User: The target is a RelE/StbE family type II toxin-antitoxin mRNA interferase toxin from Chloroflexota.

Target sequence: MRKTLSPGSSINFRGKGENSAVSYQVRLRRAAQKQLDGLAGRDYQAVATAISHLEHEPRPRRVRKLAESGLWRTRVGRYRVIYTINDDEHLIVVVRVAGRSGATYRKL

Starting nanobody, numbered sequentially like the target: EVQLVESGGGLVQAGGSLGLSCSASGLTFSRRIVGWYRQAPGKQREFVARILNGILIHYADTVKGRFTISRDNAKNTVYLQMNSLKPEDTAVYYCSSDRFGRDEYWGQGTLVTVSS

Structure prediction before any mutation:
Amino acid sequence: MRKTLSPGSSINFRGKGENSAVSYQVRLRRAAQKQLDGLAGRDYQAVATAISHLEHEPRPRRVRKLAESGLWRTRVGRYRVIYTINDDEHLIVVVRVAGRSGATYRKL
Amino acid sequence: EVQLVESGGGLVQAGGSLGLSCSASGLTFSRRIVGWYRQAPGKQREFVARILNGILIHYADTVKGRFTISRDNAKNTVYLQMNSLKPEDTAVYYCSSDRFGRDEYWGQGTLVTVSS
Repeated sequence: MRKTLSPGSSINFRGKGENSAVSYQVRLRRAAQKQLDGLAGRDYQAVATAISHLEHEPRPRRVRKLAESGLWRTRVGRYRVIYTINDDEHLIVVVRVAGRSGATYRKL
Repeated sequence: EVQLVESGGGLVQAGGSLGLSCSASGLTFSRRIVGWYRQAPGKQREFVARILNGILIHYADTVKGRFTISRDNAKNTVYLQMNSLKPEDTAVYYCSSDRFGRDEYWGQGTLVTVSS
């Protein structure tokens, strides 16, 4: 395995448009990555696009803050993307990609 | 073993064009972010371009309109076509691939020199 250095230079890989605000780095927890990887083509594209957009808009227009956990939730079709925002580090961590109604699907 | 191998670097005159390629073994580029980065001597590595699924394409402002990233899934290869090259484009160009920050891999780099 070849892993190149670049200590603390992660901001460089985002690409920044000339009229963009601060860009965030988006990472997925392992469980969220597995959930995303399991989506079928069109659903994968829609959810991956929405997750990528968080780099430029961490709080999309209809996002909800989940009061008890401090997590954020945004809807993408029939899926919900649940994530953290760290403004000091400009870091977003997606913790879950969930489909269907929470009442039935919450049985973890 | 995962390897990313860049090729296509060389010497070119200002205003010229050069095509880079990045081929992978031990992993498949589908559903992965693949990007190009560059590092000039004495400078920090900087972002050039990245692609996810062929439709999520981003460029650094300094290369927008001159460089084109593309992907061929059948060949498991990502390309960077560089047009209208300038001396400030001189750098080692690196290919990188990850899944939103996870399972990150880098190539060894290929040198591009743009002469006046």

Model: All structures and binding outcomes here are computed predictions, not measurements.

User: In what direction, if any, would F100L with G101L move binding to the target?

Model: Sharply downward, the prediction says. In the binder's CDR3, F100 packs against target L28, L36, A48, I51 and S52, while G101 has no steady contact. With both leucines, no reliable pose emerges. Losing the aromatic ring from this mostly hydrophobic patch may be the cause, but the edits can't be separated.

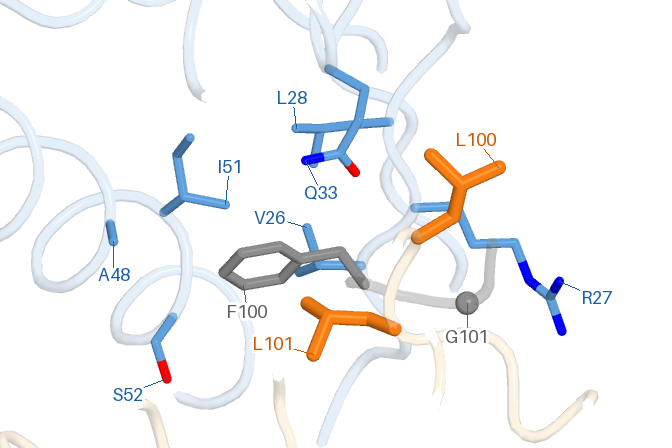
F100L and G101L laid onto the earlier pose near target L28, A48 and I51, with old side chains gray, new ones orange and target residues blue. Dashes in these pictures mark polar contacts in a single prediction; the text goes by what most predictions agree on, which may be fewer bonds.

User: Does I55M weaken or strengthen binding?

Model: Neither; predicted binding is steady. In CDR2, I55 only grazes target Q45, and methionine only grazes target T49. Neither seems to contribute much, and the parent sequence keeps I55.

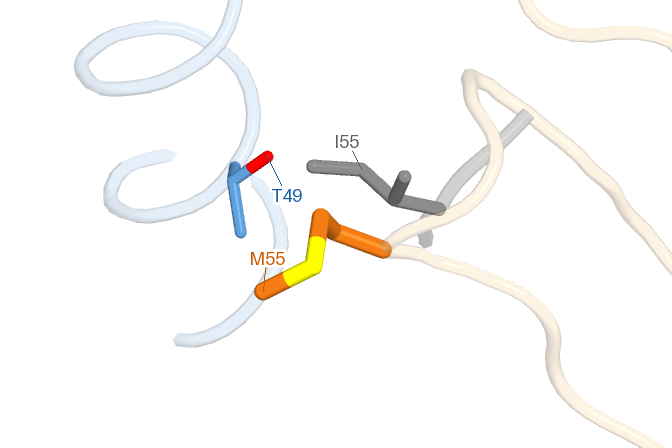
I55M beside target T49, with the old binder laid onto the new pose.

User: Could R99H weaken the interaction?

Model: Yes, it is predicted to. The binder's R99, in CDR3, packs on target Q33 and forms a salt bridge with target D37. Histidine keeps the packing but loses the bridge, probably because it is shorter and mostly uncharged. The pose shifts, and binder R102 loses contact with Q33.

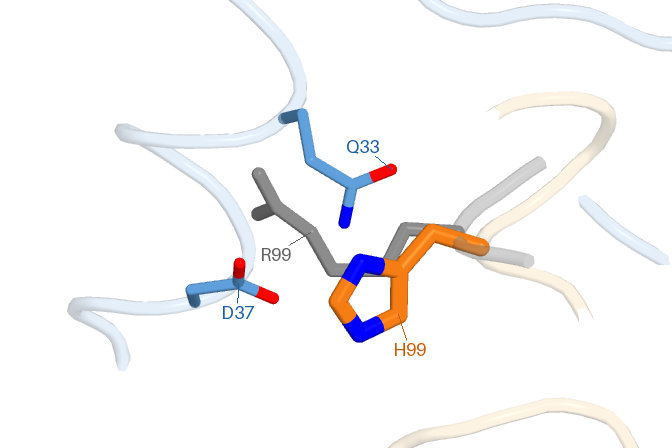
R99H with target Q33 and D37.

User: How does F100M change affinity?

Model: It lowers the predicted affinity. In a shifted pose, methionine still packs on target L28, A48 and I51, but gives up L36 and S52. A thin, flexible chain apparently covers this patch less well than a ring, so F100 stays.

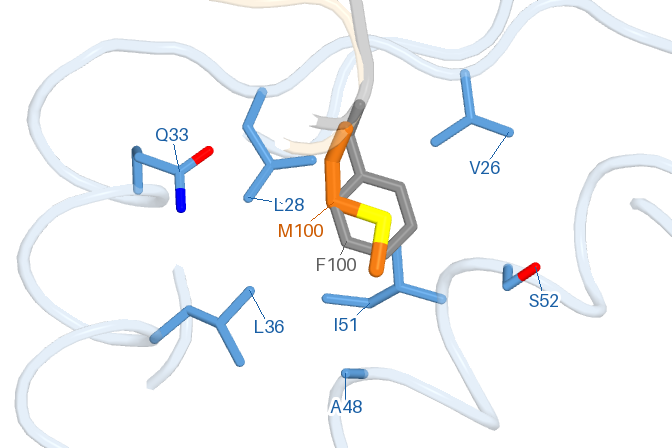
F100M among target L28, L36, A48, I51 and S52.

User: Evaluate L56S with H58L against the parent sequence.

Model: This design is predicted to outperform it and becomes the new parent sequence. Both edits are in CDR2. Binder L56 packs on target T49, whereas serine just brushes T49 and S52. Binder H58 only skims target R14, S52 and H56, whereas leucine packs on target F13 and H56. The pose shifts, bringing binder I55 against T49. The added nonpolar packing may explain the gain, though neither edit can be credited alone.

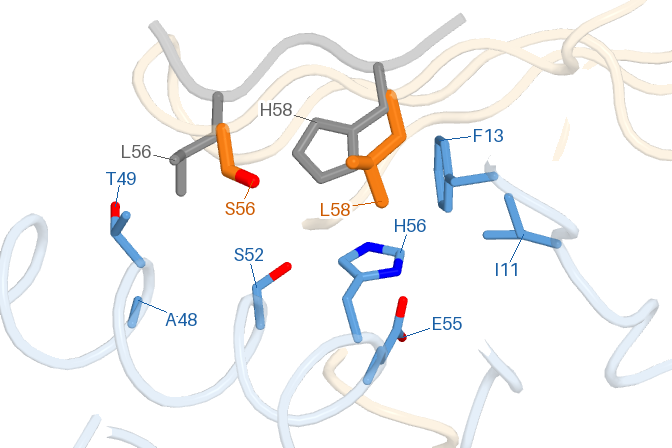
L56S and H58L near target F13, T49, S52 and H56.

User: Which way, if any, would L52F with N53H move binding?

Model: Downward, as modelled. In CDR2, L52 packs on target A48, and phenylalanine adds S52. N53 lightly touches target Q45, while histidine packs on Y44. But the pose shifts, and binder F47, L58 and F100 lose their packing on target I11, F13 and A48, respectively. The bulkier pair seems to gain local contact at the expense of the wider fit.

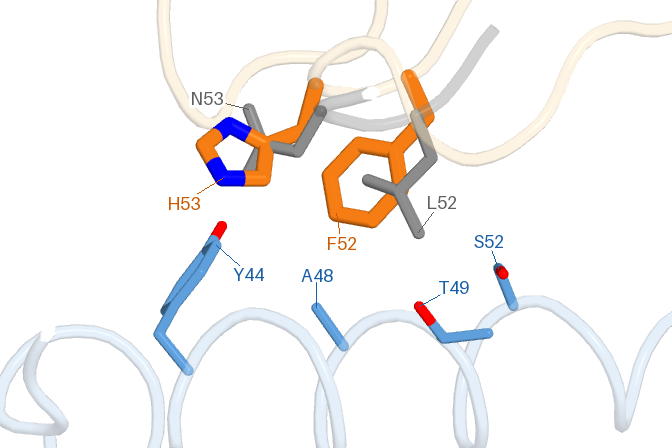
L52F and N53H near target Y44, A48 and S52.

User: Does R31I strengthen or weaken binding?

Model: It greatly weakens predicted binding. The binder's R31, in CDR1, hydrogen-bonds to the backbone of target D37 and L39. It also packs on target Y44 and hydrogen-bonds to it through its own backbone. Isoleucine has no side-chain donors to replace arginine's, which may be why no dependable pose is found.

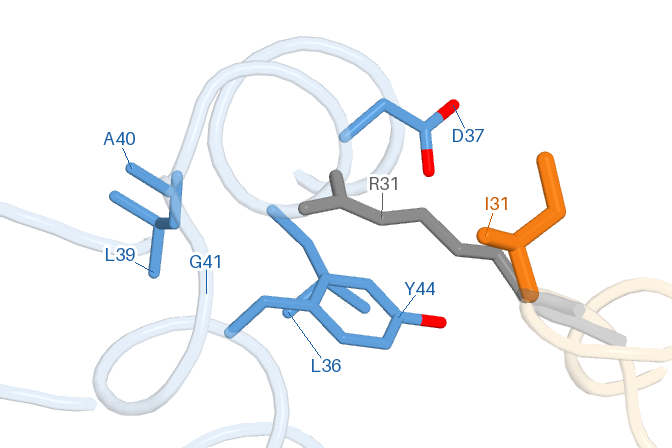
R31I laid onto the earlier pose near target D37, L39 and Y44.

User: Could F100W weaken the interaction?

Model: Unlikely; it is predicted to strengthen it, and W100 joins the parent sequence. Tryptophan keeps phenylalanine's packing on target L28, L36, A48 and I51, extends to V26 and R27, and hydrogen-bonds to S52. The larger ring, with its NH donor, seems to suit a hydrophobic patch edged by serine. That apparently outweighs binder F47 and L58 leaving target I11 and F13 as the pose shifts.

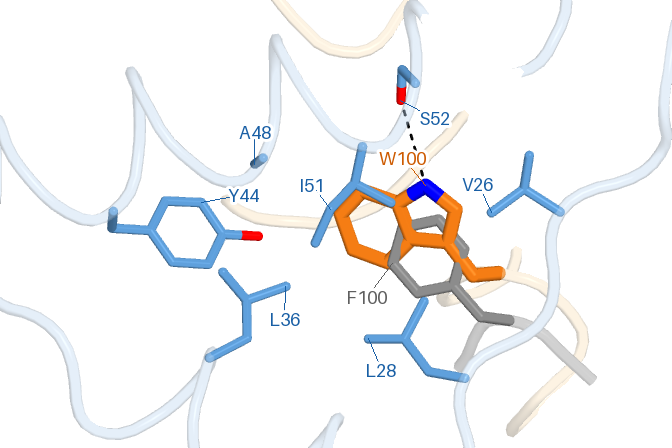
F100W among target V26, L28, L36, A48, I51 and S52.

User: How does G101H change affinity?

Model: It raises the predicted affinity, so H101 is carried forward. Glycine makes no steady contact, while histidine packs on Q25 and R27 in a target strand. The pose shifts, and binder W100 and R102 lose packing on target R27 and Q33, respectively. The gain plausibly comes from putting a side chain against more of that strand.

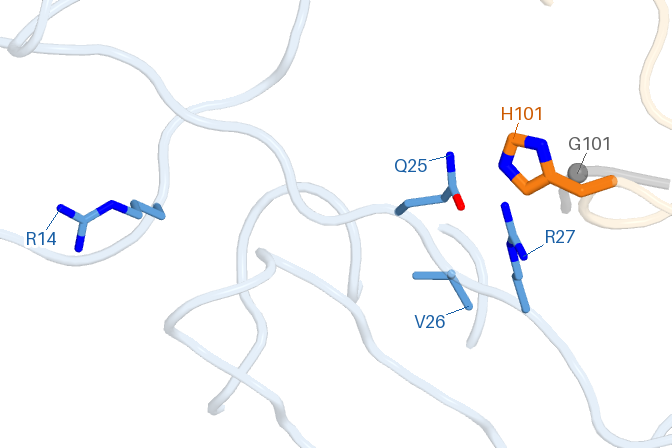
G101H beside target Q25, V26 and R27.

User: Evaluate R31L against the parent sequence.

Model: It is expected to underperform badly, with no trustworthy pose. Like isoleucine, leucine can't reproduce arginine's hydrogen bonds to the backbone of target D37 and L39. Hydrophobic bulk next to target Y44 appears to be insufficient.

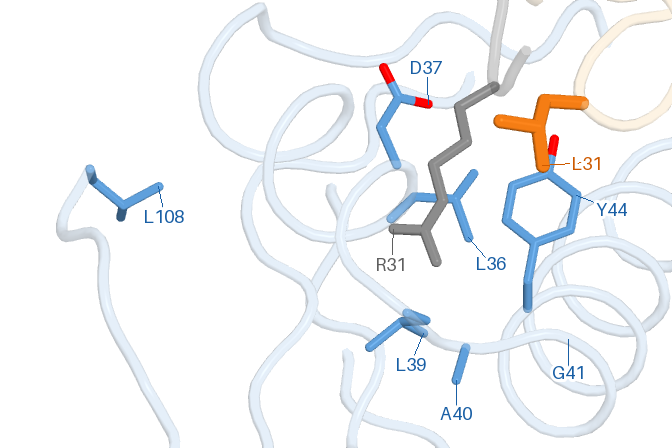
R31L near target D37, L39 and Y44.

User: In what direction, if any, would W100E move binding?

Model: Steeply downward in the prediction, which settles on no clear pose. Glutamate removes the ring and would place a negative charge among target V26, L28, L36 and I51, where burying it is probably costly.

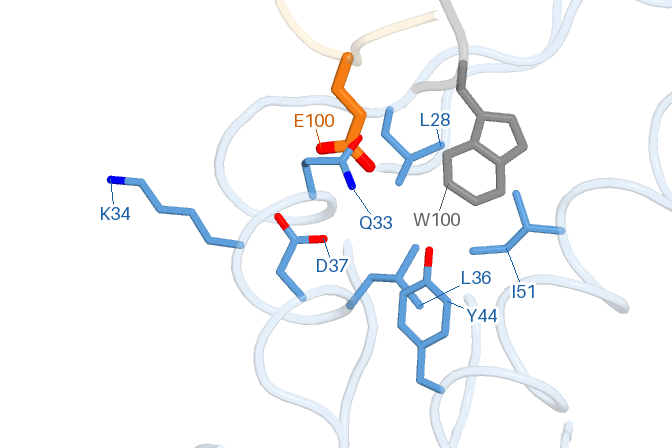
W100E laid onto the earlier pose near target L28, L36 and I51.

User: Does R99N weaken or strengthen binding?

Model: It weakens predicted binding. Asparagine loses the salt bridge to target D37 and hardly reaches Q33. The pose shifts, and binder W100 loses its hydrogen bond to target S52. Together with R99H, this suggests a need for arginine's length and charge.

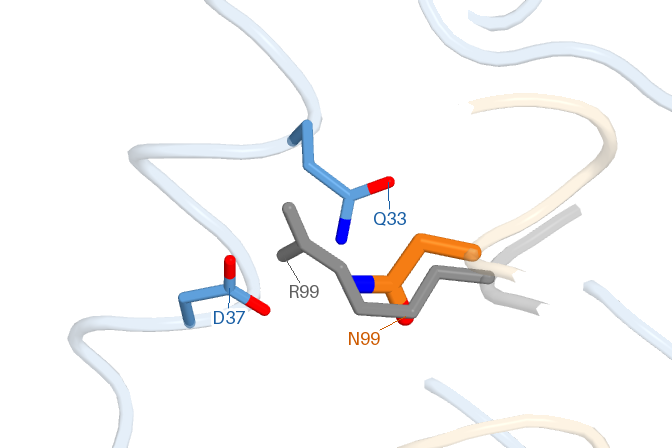
R99N with target Q33 and D37.

User: Could W100V weaken the interaction?

Model: Yes, severely, according to the prediction, which yields no reliable pose. Valine is hydrophobic, but probably too small to span target V26, L36 and I51 as tryptophan does, and its side chain can't hydrogen-bond to target S52.

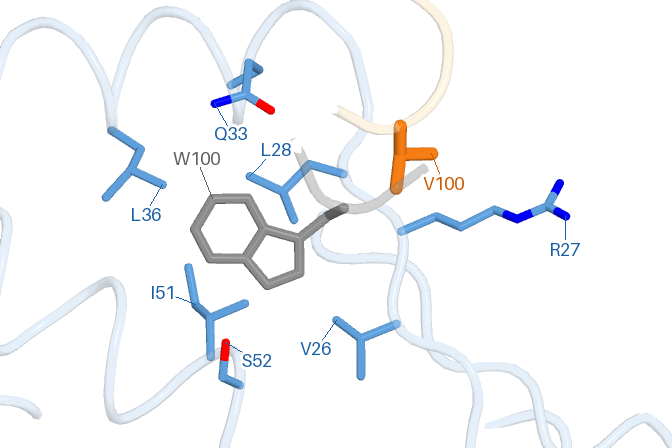
W100V laid onto the earlier pose near target V26, L36, I51 and S52.

User: How does S56Q change affinity?

Model: It lowers the predicted affinity a great deal. Serine only brushes target T49 and S52, while glutamine packs on T49. In the shifted pose, binder I55 comes off T49, and binder N53 trades its hydrogen bonds to target Q45 and T49 for packing on Q45. A longer side chain here may displace its neighbors from the target helix.

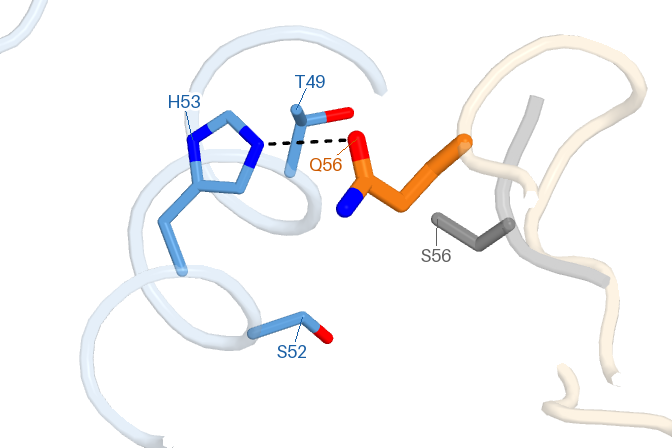
S56Q near target T49, S52 and H53.

User: Evaluate L58P against the parent sequence.

Model: It is predicted to fall far short. By now binder L58 only grazes target E55, whereas proline packs on target H56. Yet the pose shifts, and binder N53 again loses both hydrogen bonds. Proline's rigid backbone and missing NH may distort CDR2.

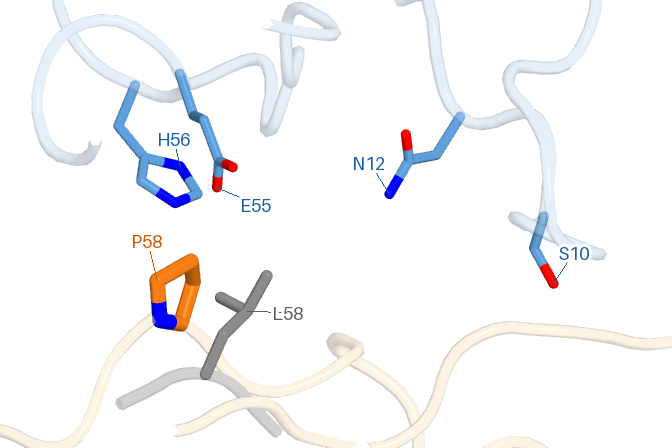
L58P near target E55 and H56.

User: Which way, if any, would R31I with L58R move binding?

Model: Far downward, as computed, with no credible pose. The edits replace the arginine that bonds to target D37 and L39 and the leucine that skims target E55. R31I alone had the same effect on an earlier parent sequence, so little can be learned about L58R.

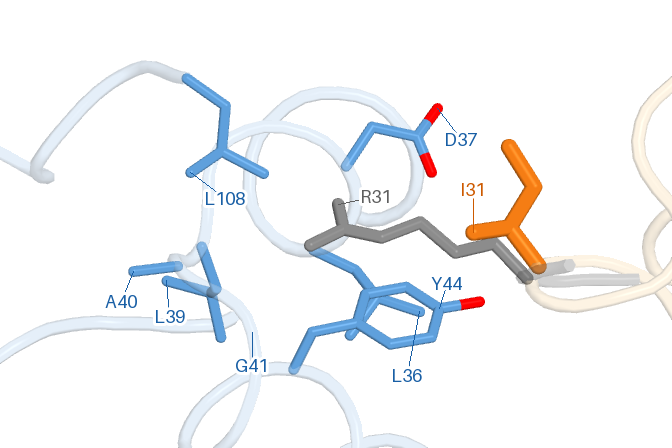
R31I laid onto the earlier pose near target D37, L39 and Y44.

User: Does Y59H strengthen or weaken binding?

Model: Neither; predicted binding holds about level. The pose shifts, but neither residue at this CDR2 position contacts the target steadily. The parent sequence keeps Y59.

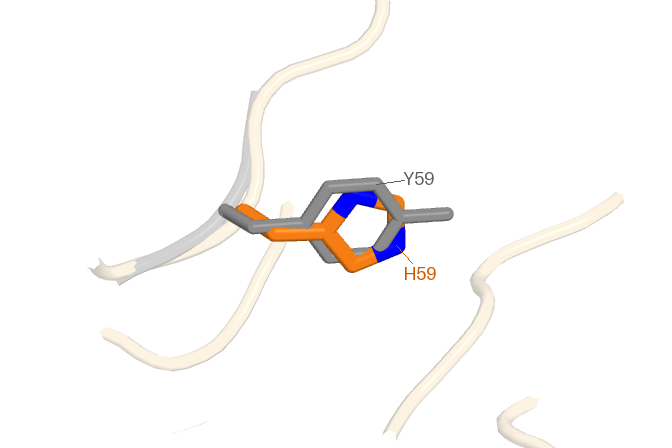
Y59H, with the old binder laid onto the new pose and no target residue close enough to draw.

User: Could I55L with Y59W weaken the interaction?

Model: Unlikely; it is predicted to stay similar. Binder I55 packs on target T49, whereas leucine only brushes N12, F13, R14 and T49. Unlike tyrosine, W59 reaches the target in the shifted pose, packing on N12 and forming a backbone-to-backbone hydrogen bond with S10. Gains and losses may cancel, and neither edit is kept.

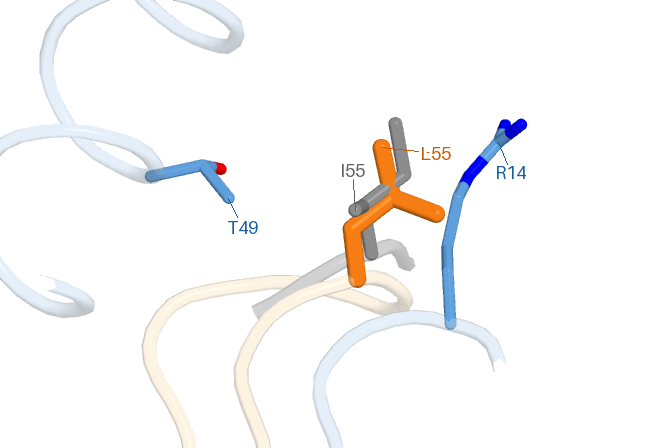
I55L near target R14 and T49.

User: Which design is best overall?

Model: The one carrying L56S, H58L, F100W and G101H. It is predicted to bind far better than the starting nanobody, with a confidently modelled interface.

Its sequence: EVQLVESGGGLVQAGGSLGLSCSASGLTFSRRIVGWYRQAPGKQREFVARILNGISILYADTVKGRFTISRDNAKNTVYLQMNSLKPEDTAVYYCSSDRWHRDEYWGQGTLVTVSS

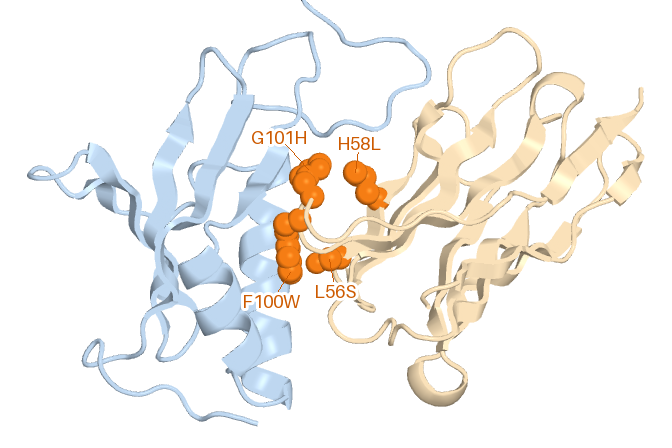
The final complex, with the target pale blue, the binder pale orange and the side chains that differ from the start as orange spheres.

User: What does this target want from a binder?

Model: The predictions favor a large aromatic at binder position 100, best of all tryptophan, covering target V26, L28, L36, A48 and I51 and hydrogen-bonding to S52. They favor arginine at 31, for Y44 and the backbone of D37 and L39, and at 99, for the salt bridge to D37. Histidine at 101 adds packing on target Q25 and R27.

In CDR2, they favor serine at 56 paired with leucine at 58, with binder N53 hydrogen-bonded to target Q45 and T49. Binder R50 pairs with target E55, and binder R102 bonds to the backbone of target L28, though neither is tested by an edit. Positions 55 and 59 tolerate the changes tried.

They disfavor smaller or charged residues at 100, aliphatic ones at 31, shorter neutral ones at 99, glutamine at 56, proline at 58, and L52F combined with N53H. A new local contact tends not to help when it costs the neighboring residues theirs, unless it adds substantial coverage as W100 and H101 do.